# Interface mutations in a minibinder against pyrrolidone-carboxylate peptidase

The target is pyrrolidone-carboxylate peptidase from Coprothermobacter proteolyticus: MSRILLTGFEPFGGEKVNPSELAVKQLEGKTIAGLEVVAGVLPVVTVKCIDEAVKLIEKYEPVAVLNVGQAGGRVELSIEKVAINVKDYRIPDNEGNQIRYAPVVEGGPDAYFATIPVEKIADSLVEKVIPASVSYTAGTYCCNEVFYGVSHYLRNNKPGVLNGFIHIPFILEQAAGAKPPRASMPLEVIVKGLEIAVEVVAEGLEK

The starting design is a 90-residue helical minibinder: GIEDLFNEIIELQEKVVGDTNSKEFKEFLKELKEEGLDEETIEFARKFAKFLYEEAAEEETLEEKKEAAKKGYRILLIYVKAYKKDVAAR

Folding the sequences together gives this model.
């Protein structure tokens, strides 16, 4: 059975949870549209986040990778279109590194487009009444670093493997009682959204 | 249009950095002009430029604001080029 790898991230920035870790763990082991979901949780640490994602790809040999990360302040699922060759960390990572403007891969191209069906995923989510849109601004922190780094690795080593990134908002647990108020989405809606994303990826692979 | 984009970027640069004549800023505007942006990409660039200058404005010192703005020139150009390619592929 073909596998899809979902990655999430450990908690960071003072948060006690990361919804991406919680969501991918709920989907781990399920079969969705003929794809077995395998999952892993990445460290929020420069370089190590890419190394761990690559180890998971080599272990599971997936046909597609769907990386998931928290983006505070967003009100919907963001289906990221492009990763850029920039690290510029506005806060330290979980080991205290704060890289200020450097390439993710020295000498690499400026950008990689996602190879998952980004527009179709966003459209399918909206059809199912899950707030979502295409985003061109994945940022310059560990999420973008993984998106770019995995894209670079796959393009050079496993070019048939699809890659993409979905940013998700805070969950209700992170928002309840917050001052100032935080935008959020229930975890179960995020999980349903990721299931739909996997279904759309599976459809693209069959064709 | 494109003229409105440039006027807005110049206004943001003046407000946050106070210098619109630096070599780096002039080169940034020149490269942005040479991209030949469509209207959809222009609107994306306007929104994203505003975001980048708001981030730069949060720095404590003028020198830090200048450095943040210079990083933003490169970041904006990368995203604008990617966005333009995607629009053209539709």
């Amino acid at each position: 059975m073909s596998r899809i790898l979902l990655t999430g991230f450990e908690p960071f920035g003072g948060e006690k949870v990361n919804p991406s870790e919680l969501a991918v763990k709920q989907l781990e082991g399920k079969t969705i549209a003929g794809l077995e979901v395998v999952a892993g949780v990445l460290p929020v640490v420069t370089v190590k986040c890419i190394d761990e994602a690559v180890k998971l790809i080599e272990k599971y040999e997936p046909v597609a990778v769907l990386n998931v990360g928290q983006a505070g302040g967003r009100v919907e699922l963001s289906i990221e279109k492009v990763a850029i060759n920039v690290k510029d960390y506005r806060i330290p990572d979980n080991e205290g590194n704060q890289i200020r403007y450097a390439p993710v891969v020295e000498g690499g191209p400026d950008a990689y487009f996602a190879t998952i069906p980004v527009e179709k995923i966003a459209d399918s989510l909206v059809e199912k009444v899950i707030p979502a849109s295409v985003s061109y601004t994945a940022g310059t922190y560990c999420c973008n670093e993984v998106f770019y780094g995995v894209s670079h690795y796959l393009r050079n080593n496993k070019p048939g493997v699809l890659n993409g990134f979905i940013h998700i908002p805070f969950i209700l647990e992170q928002a309840a009682g917050a001052k100032p108020p935080r935008a959020s989405m229930p975890l179960e809606v995020i999980v349903k959204g990721l299931e739909i994303a996997v279904e759309v990826v599976a459809e693209g692979l069959e064709k | 249009g494109i003229e409105d984009l440039f006027n807005e970027i110049i206004e943001l640069q003046e407000k946050v950095v106070g210098d619109t004549n630096s070599k780096e800023f002039k080169e940034f505007l020149k490269e942005l002009k040479e991209e030949g942006l469509d209207e959809e990409t222009i609107e994306f660039a306007r929104k994203f430029a505003k975001f980048l200058y708001e981030e730069a404005a949060e720095e404590e010192t003028l020198e830090e604001k200048k450095e943040a703005a210079k990083k933003g020139y490169r970041i904006l150009l990368i995203y604008v080029k990617a966005y333009k390619k995607d629009v053209a592929a539709r």

The site on the target combines hydrophobic strand residues (Val82, Ile84 and Phe113) with loops that carry Tyr101, Tyr136, Thr137 and several charged side chains. Binder helix 3 initially lies against Tyr136 and Thr137, while helix 4 runs from Tyr101 across the strands. All structures and binding effects described here are computed, and none is measured experimentally.

Each round mutates the parent sequence, meaning the best design so far. Mutations are carried forward only when the variant improves on it.

## The Tyr101 contact and the face of helix 3

Round 1 tests R74W, which is predicted to be strongly deleterious. Binder Arg74 rests against target Tyr101 in the parent sequence, and with tryptophan the complex has no reliable modelled arrangement. A rigid indole may fit poorly where a flexible, charged chain lies.

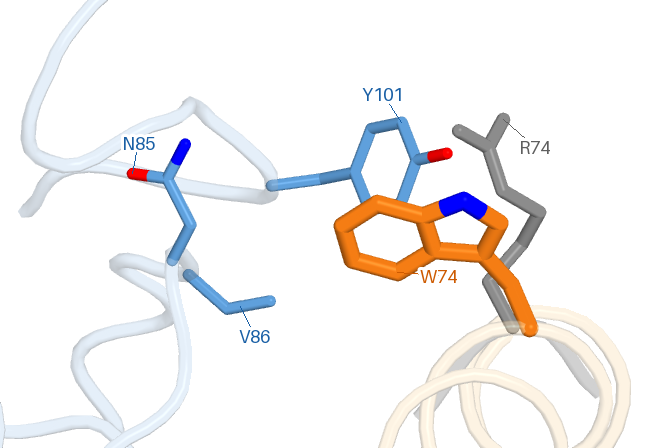
R74W near target Asn85, Val86 and Tyr101, with the old side chain in gray, the new one in orange and target residues in blue. Only one of the repeated predictions is pictured each time, with dashes for its possible hydrogen bonds; the discussion ignores those that don't recur across predictions.

In round 2, F44I/E55D/R90Y is expected to give a much weaker binder. Binder Phe44 originally contacts target Tyr136 and Thr137, binder Glu55 forms a salt bridge with target Arg90, and the binder's own Arg90 only grazes Tyr136. The variant cannot be placed with confidence, and the three effects cannot be separated.

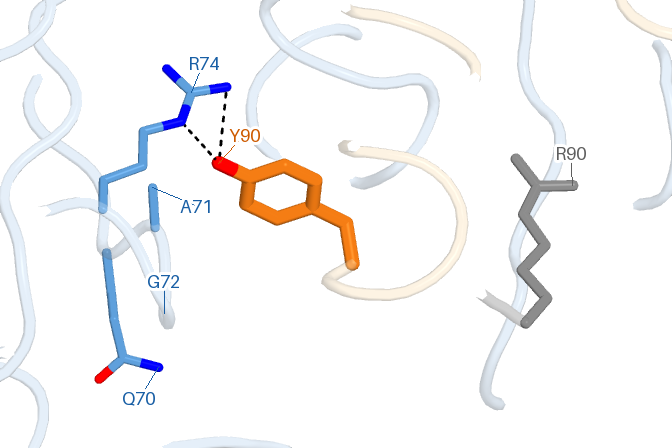
R90Y near target Gln70, Ala71, Gly72 and Arg74, with the old binder overlaid on the new pose.

F51Q, in round 3, is predicted to be deleterious. Binder Phe51 makes no consistent contact with the target, yet glutamine leaves the binding mode uncertain. The contacts do not explain the loss, and the starting design remains the parent sequence.

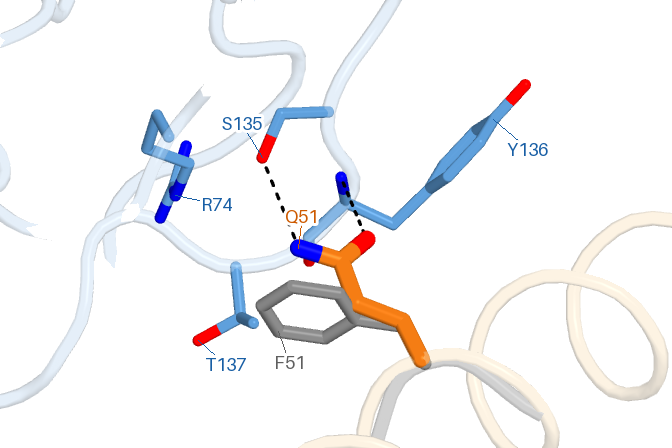
F51Q near target Arg74, Ser135, Tyr136 and Thr137, with the old binder overlaid on the new pose.

## Helix 4 and the hydrophobic strands

Round 4 introduces F51Q/Y79I/D86R, which is predicted to be beneficial and becomes the parent sequence. Binder Tyr79 reaches target Val82, Ile84, Tyr136 and Thr137 and hydrogen bonds to the Gly139 backbone, whereas the smaller Ile79 contacts only Ile84. The binder shifts, and its Gln51 hydrogen bonds to target Ser135 and the Tyr136 backbone. Binder Arg86 stays on target Phe113, but gives up the aspartate's hydrogen bond to Tyr136 and replaces its salt bridge to target Lys81 with a like-charge pairing.

Elsewhere, binder Phe44 gains target Phe113, and binder Lys47 and Phe48 gain Tyr136, while the salt bridge to target Arg90 and some packing on Val86 and Tyr101 disappear. Since F51Q alone is unfavorable, the glutamine probably depends on the shifted pose, which a smaller residue 79 may permit.

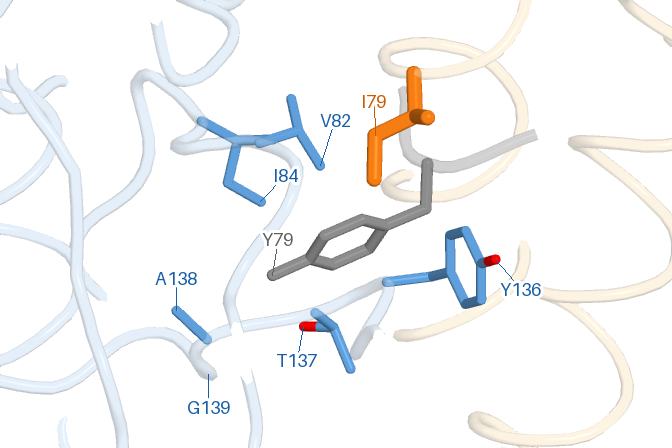
Y79I with target Val82, Ile84 and Tyr136 through Gly139.

A much weaker binder is expected from I75G/I79Y/A82I in round 5. In the parent sequence, binder Ile75 and Ile79 both contact target Ile84, and binder Ala82 sits against Phe113. No dependable pose emerges for the variant. Glycine may loosen the helix, and the two larger side chains may crowd the strands.

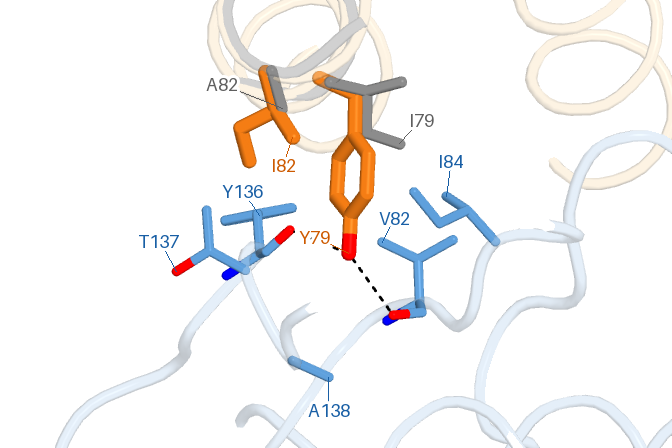
I79Y and A82I near target Val82, Ile84, Tyr136 and Thr137, with the old binder overlaid on the new pose.

I75S/Y83K, in round 6, is predicted to be deleterious. Binder Ser75 scarcely reaches target Ile84, while Lys83 keeps the tyrosine's contact with target Phe113. Binder Ile78 and Ile79 gain packing on the strands, but binder Phe44 leaves Phe113, Gln51 loses its packing against Tyr136, and Glu59 loses a salt bridge to target Arg90. Serine may be too small to cover Ile84.

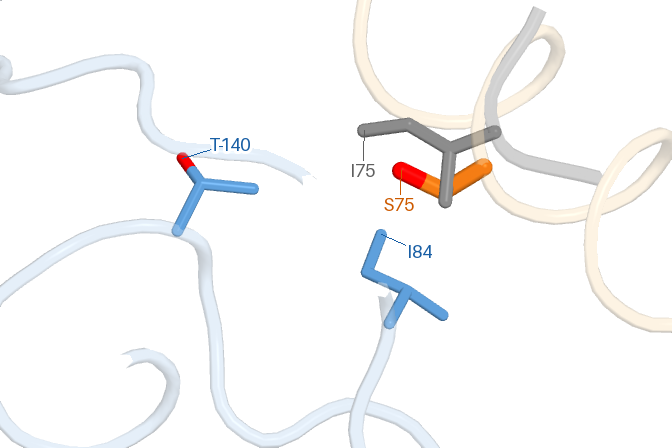
I75S with target Ile84 and Thr140.

Round 7 makes the single mutation K81R, which is predicted to be neutral. Neither side chain at binder position 81 engages the target steadily. Binder Arg74 gains a hydrogen bond to target Tyr101, and binder Phe48 loses contact with Thr137.

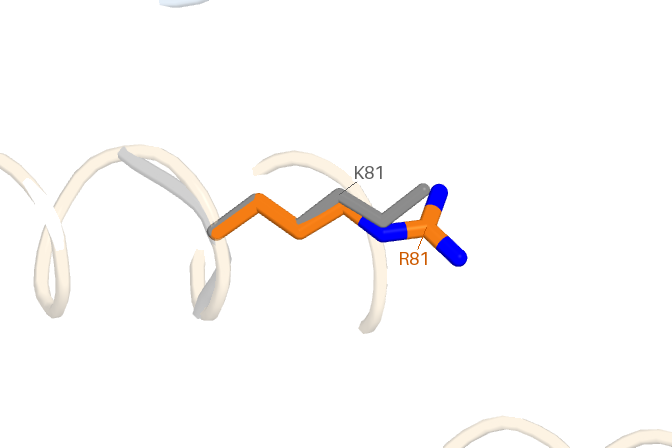
K81R on the binder, with no target residue near enough to be drawn.

With I75T/Y83M, round 8 yields what is expected to be a stronger binder, and both mutations are carried forward. Binder Thr75 contacts target Ile84 and binder Met83 contacts Phe113, as their predecessors do, so the contacts offer no clear explanation. Threonine retains the β-branch that serine and glycine lack, and methionine offers Phe113 a flexible, uncharged surface. Either could account for the contrast with round 6.

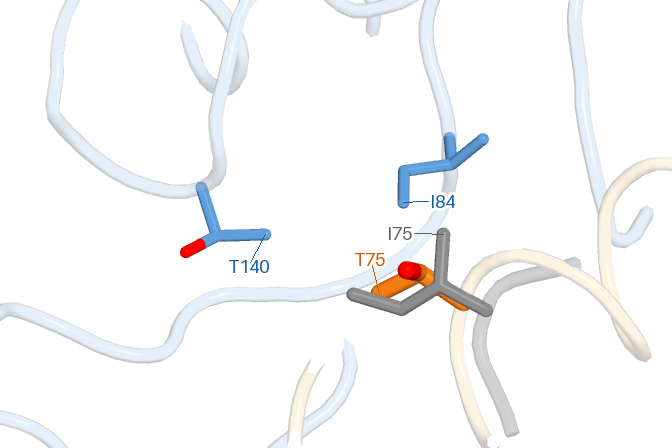
I75T with target Ile84 and Thr140.

Round 9 applies K81R to the new parent sequence, where it is predicted to be deleterious. Binder Lys81 brushes target Asp110, and arginine has no lasting contact. Binder Lys47 gains a hydrogen bond to target Tyr136 and Ala82 settles against target Phe113, but a salt bridge from binder Glu55 to target Arg74 is lost. The effect appears indirect and dependent on the surrounding sequence.

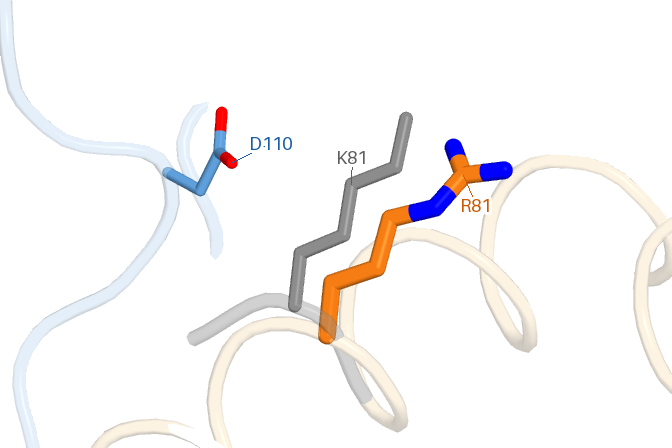
K81R beside target Asp110.

## The charged rim and the Tyr136 and Phe113 surfaces

In round 10, E55D/R86E is predicted to be strongly deleterious. The shorter binder Asp55 loses the salt bridge to target Arg74 and only skims Thr137. Binder Glu86 keeps little of the arginine's packing on target Phe113, although binder Ala82 gains Asp110 and Ala111. Reversing the charge near target Lys81 produces no salt bridge in return.

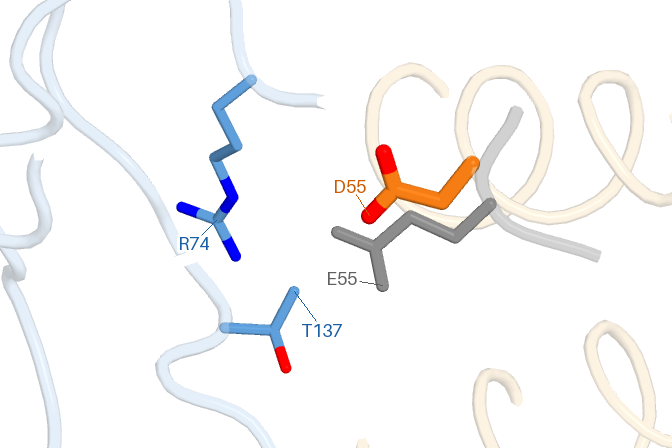
E55D with target Arg74 and Thr137.

K47W/R74V/A82L, in round 11, is expected to make a far weaker binder. In the parent sequence, binder Lys47 lies on target Tyr136, binder Arg74 lies on Tyr101, and binder Ala82 lightly touches Asp110, Ala111 and Phe113. The variant has no trustworthy pose. Crowding by tryptophan or leucine and the short reach of valine are all plausible causes.

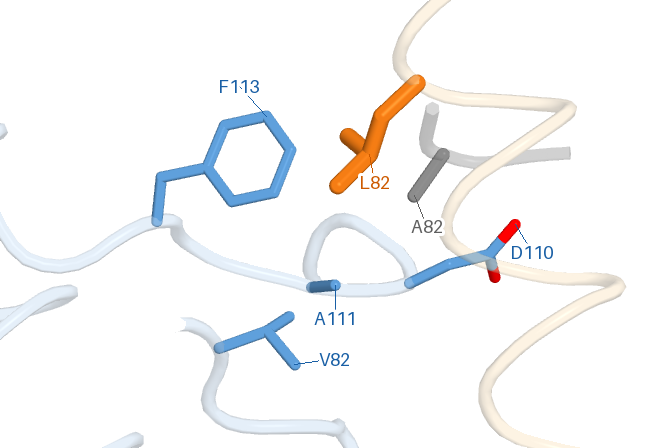
A82L with target Val82, Asp110, Ala111 and Phe113.

Round 12 tests F48S/Q51T/E55S, and the predicted effect is neutral. Binder Ser48 retains only slight contact with target Tyr136, Thr51 touches target Thr137 without the glutamine's hydrogen bonds, and Ser55 loses the bridge to target Arg74. Meanwhile, binder Leu52 reaches Thr137 and binder Arg74 hydrogen bonds to Tyr101, though binder Lys71 nears the like-charged target Arg100. Smaller side chains may let helix 3 settle closer, offsetting the losses.

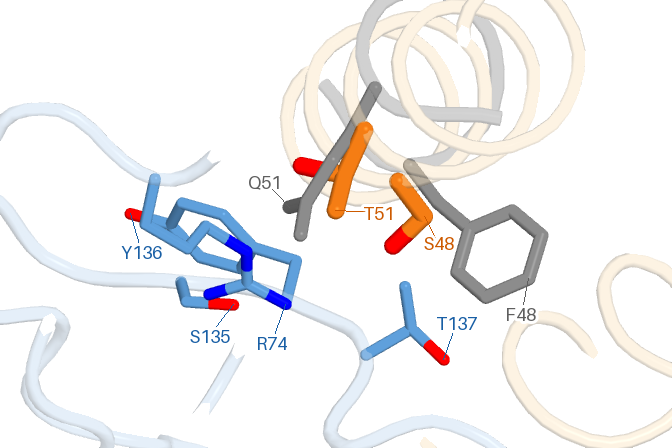
Q51T and F48S with target Arg74, Ser135, Tyr136 and Thr137.

G36K/R86Y is predicted to be neutral in round 13. Binder position 36 is in a loop and has no steady target contact with either residue. Binder Tyr86 preserves packing on target Phe113 and removes the positive charge beside target Lys81. This suggests that the packing matters more than the charge pairing.

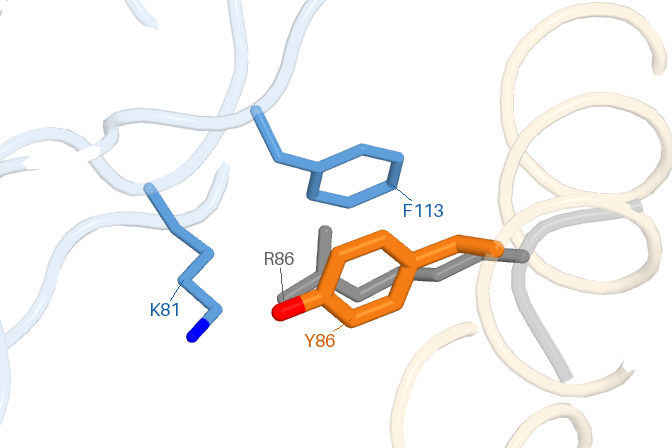
R86Y with target Lys81 and Phe113.

Round 14 combines G72D/R86E/V87R and is expected to weaken binding greatly. Binder positions 72 and 87 have no regular target partner before or after, and Glu86 still contacts target Phe113. Despite new contacts at target Tyr136 and Thr137, binder Glu55 loses target Arg74 and binder Thr75 loses Ile84. Both Glu86 variants fare badly, but neither isolates that mutation.

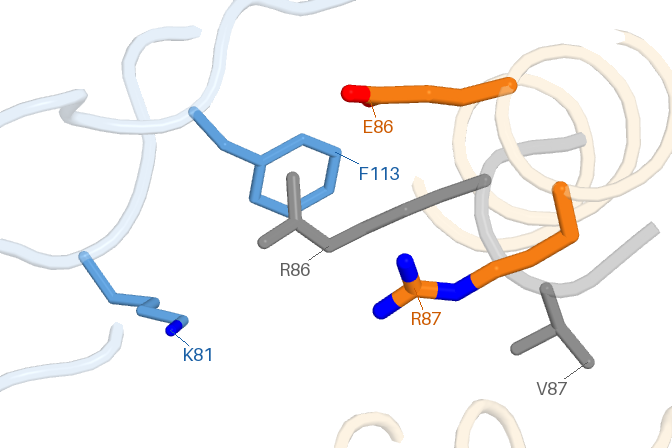
R86E and V87R with target Lys81 and Phe113.

For K47A/R74Y in round 15, the prediction is deleterious. Binder Ala47 still touches target Tyr136, and binder Tyr74 keeps Tyr101 while adding a hydrogen bond to target Asp88. However, binder Phe48, Glu55 and Thr75 lose their respective contacts with target Thr137, Arg74 and Ile84, and binder Lys71 approaches the positive target Arg90. These wider changes seem to outweigh the added bond.

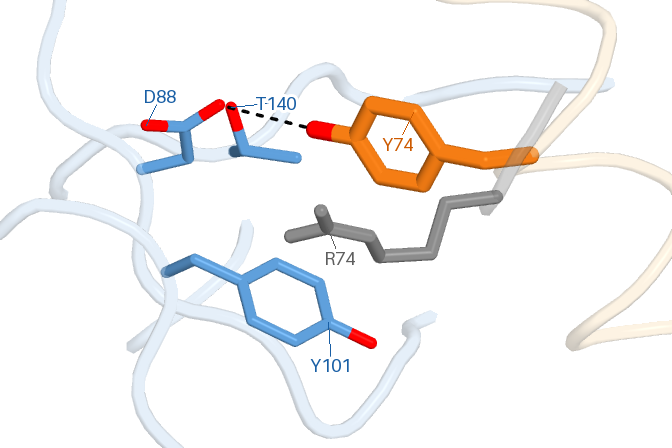
R74Y with target Asp88, Tyr101 and Thr140.

E59Y, in round 16, is predicted to be neutral. Glu59, in a binder loop, has no stable partner in this parent sequence, whereas tyrosine lies against target Arg90 and hydrogen bonds to it. Loss of the bridge between binder Glu55 and target Arg74 may cancel that gain.

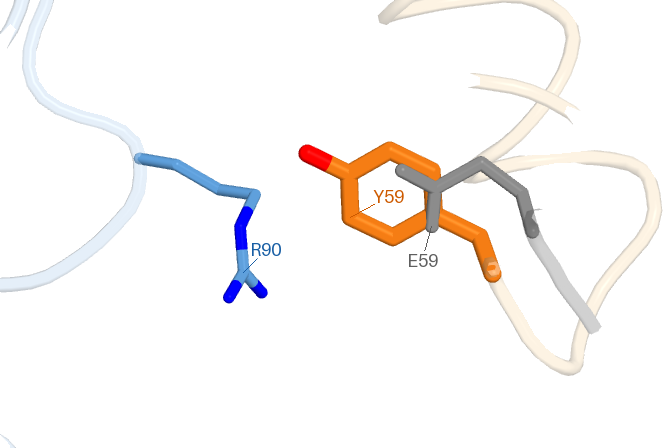
E59Y beside target Arg90.

## Helix 3 and the Ser135–Thr137 segment

Round 17 introduces Q51L/E55Y, which is expected to give a much weaker binder. Binder Gln51 hydrogen bonds to target Ser135 and the backbone of Tyr136 and Thr137, and binder Glu55 pairs with target Arg74. Leucine cannot form those bonds, tyrosine lacks the charge, and the modelled complex has no well-defined pose.

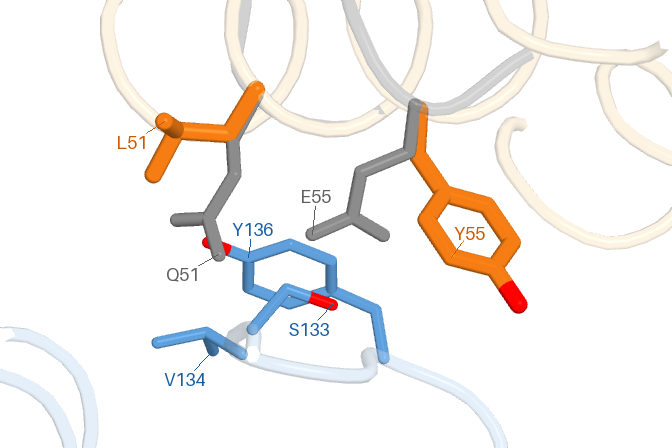
Q51L and E55Y near target Ser133, Val134 and Tyr136, with the old binder overlaid on the new pose.

In round 18, F48V is predicted to be strongly beneficial and enters the parent sequence. Binder Phe48 contacts target Tyr136 and Thr137, while valine contacts only Tyr136. Thr137 now gains hydrogen bonds with binder Gln51 and Glu55 and packing from Leu52, although binder Thr75 leaves target Ile84. The phenyl ring probably holds helix 3 away from the loop, and valine may allow a closer fit while keeping the nonpolar contact that serine largely loses in round 12.

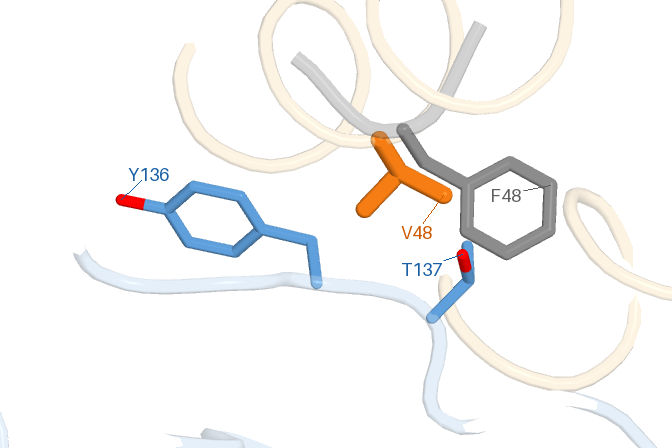
F48V with target Tyr136 and Thr137.

Q51L/K71D, in round 19, is predicted to be strongly deleterious. Leucine removes the amide through which binder Gln51 bonds to target Ser135, Tyr136 and Thr137. Binder Lys71 forms a salt bridge with target Asp88, so aspartate could be repelled there, even with target Arg100 nearby. The variant cannot be positioned reliably, and either mutation could be responsible.

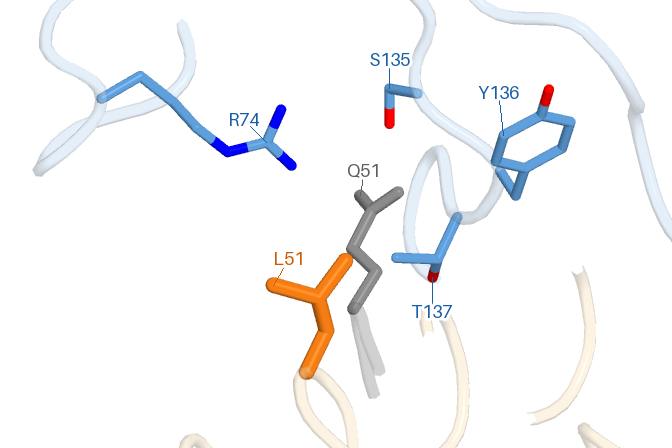
Q51L with target Arg74, Ser135, Tyr136 and Thr137.

## The interface as a whole

The best design comes from round 18, carries F48V/F51Q/I75T/Y79I/Y83M/D86R, and is expected to be a much stronger binder than the starting design, with a confidently modelled interface.

Its sequence is: GIEDLFNEIIELQEKVVGDTNSKEFKEFLKELKEEGLDEETIEFARKVAKQLYEEAAEEETLEEKKEAAKKGYRTLLIIVKAMKKRVAAR

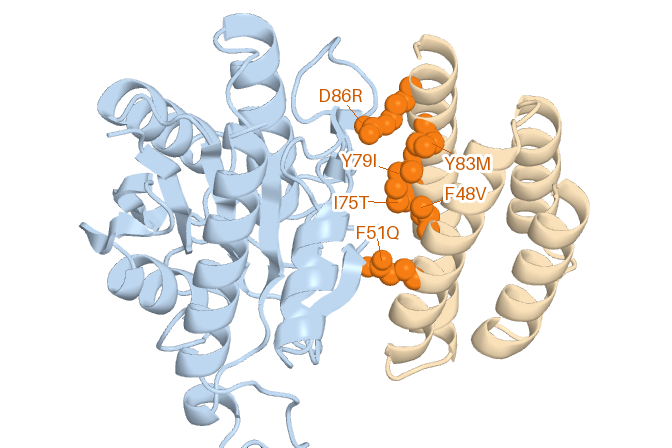
The final complex, with the target in pale blue, the binder in pale orange and side chains that differ from the start as orange spheres.

On binder helix 3, the predictions favor a compact hydrophobic residue at 48, with Phe44, Lys47 and Leu52 completing the packing around target Tyr136 and Thr137. In this pose, binder Gln51 supplies hydrogen bonds to the same segment and Glu55 reaches target Arg74. Small polar residues at 48, 51 and 55 are tolerated together, whereas every combination containing Leu51 or Asp55 fares poorly.

On binder helix 4, they favor aliphatic Ile78 and Ile79 over target Ile84, a β-branched residue at 75, and a small Ala82, flexible Met83 and arginine or tyrosine at 86 around target Phe113. Binder Lys71 supplies a positive charge for target Asp88, and binder Arg74 a long side chain for Tyr101. The predictions argue directly against Trp74 and, through combined mutations only, against glycine or serine at 75, bulk at 82, Asp71 and Glu86. Overall, they favor side chains that let both helices fit the site at once over those that simply add a local contact.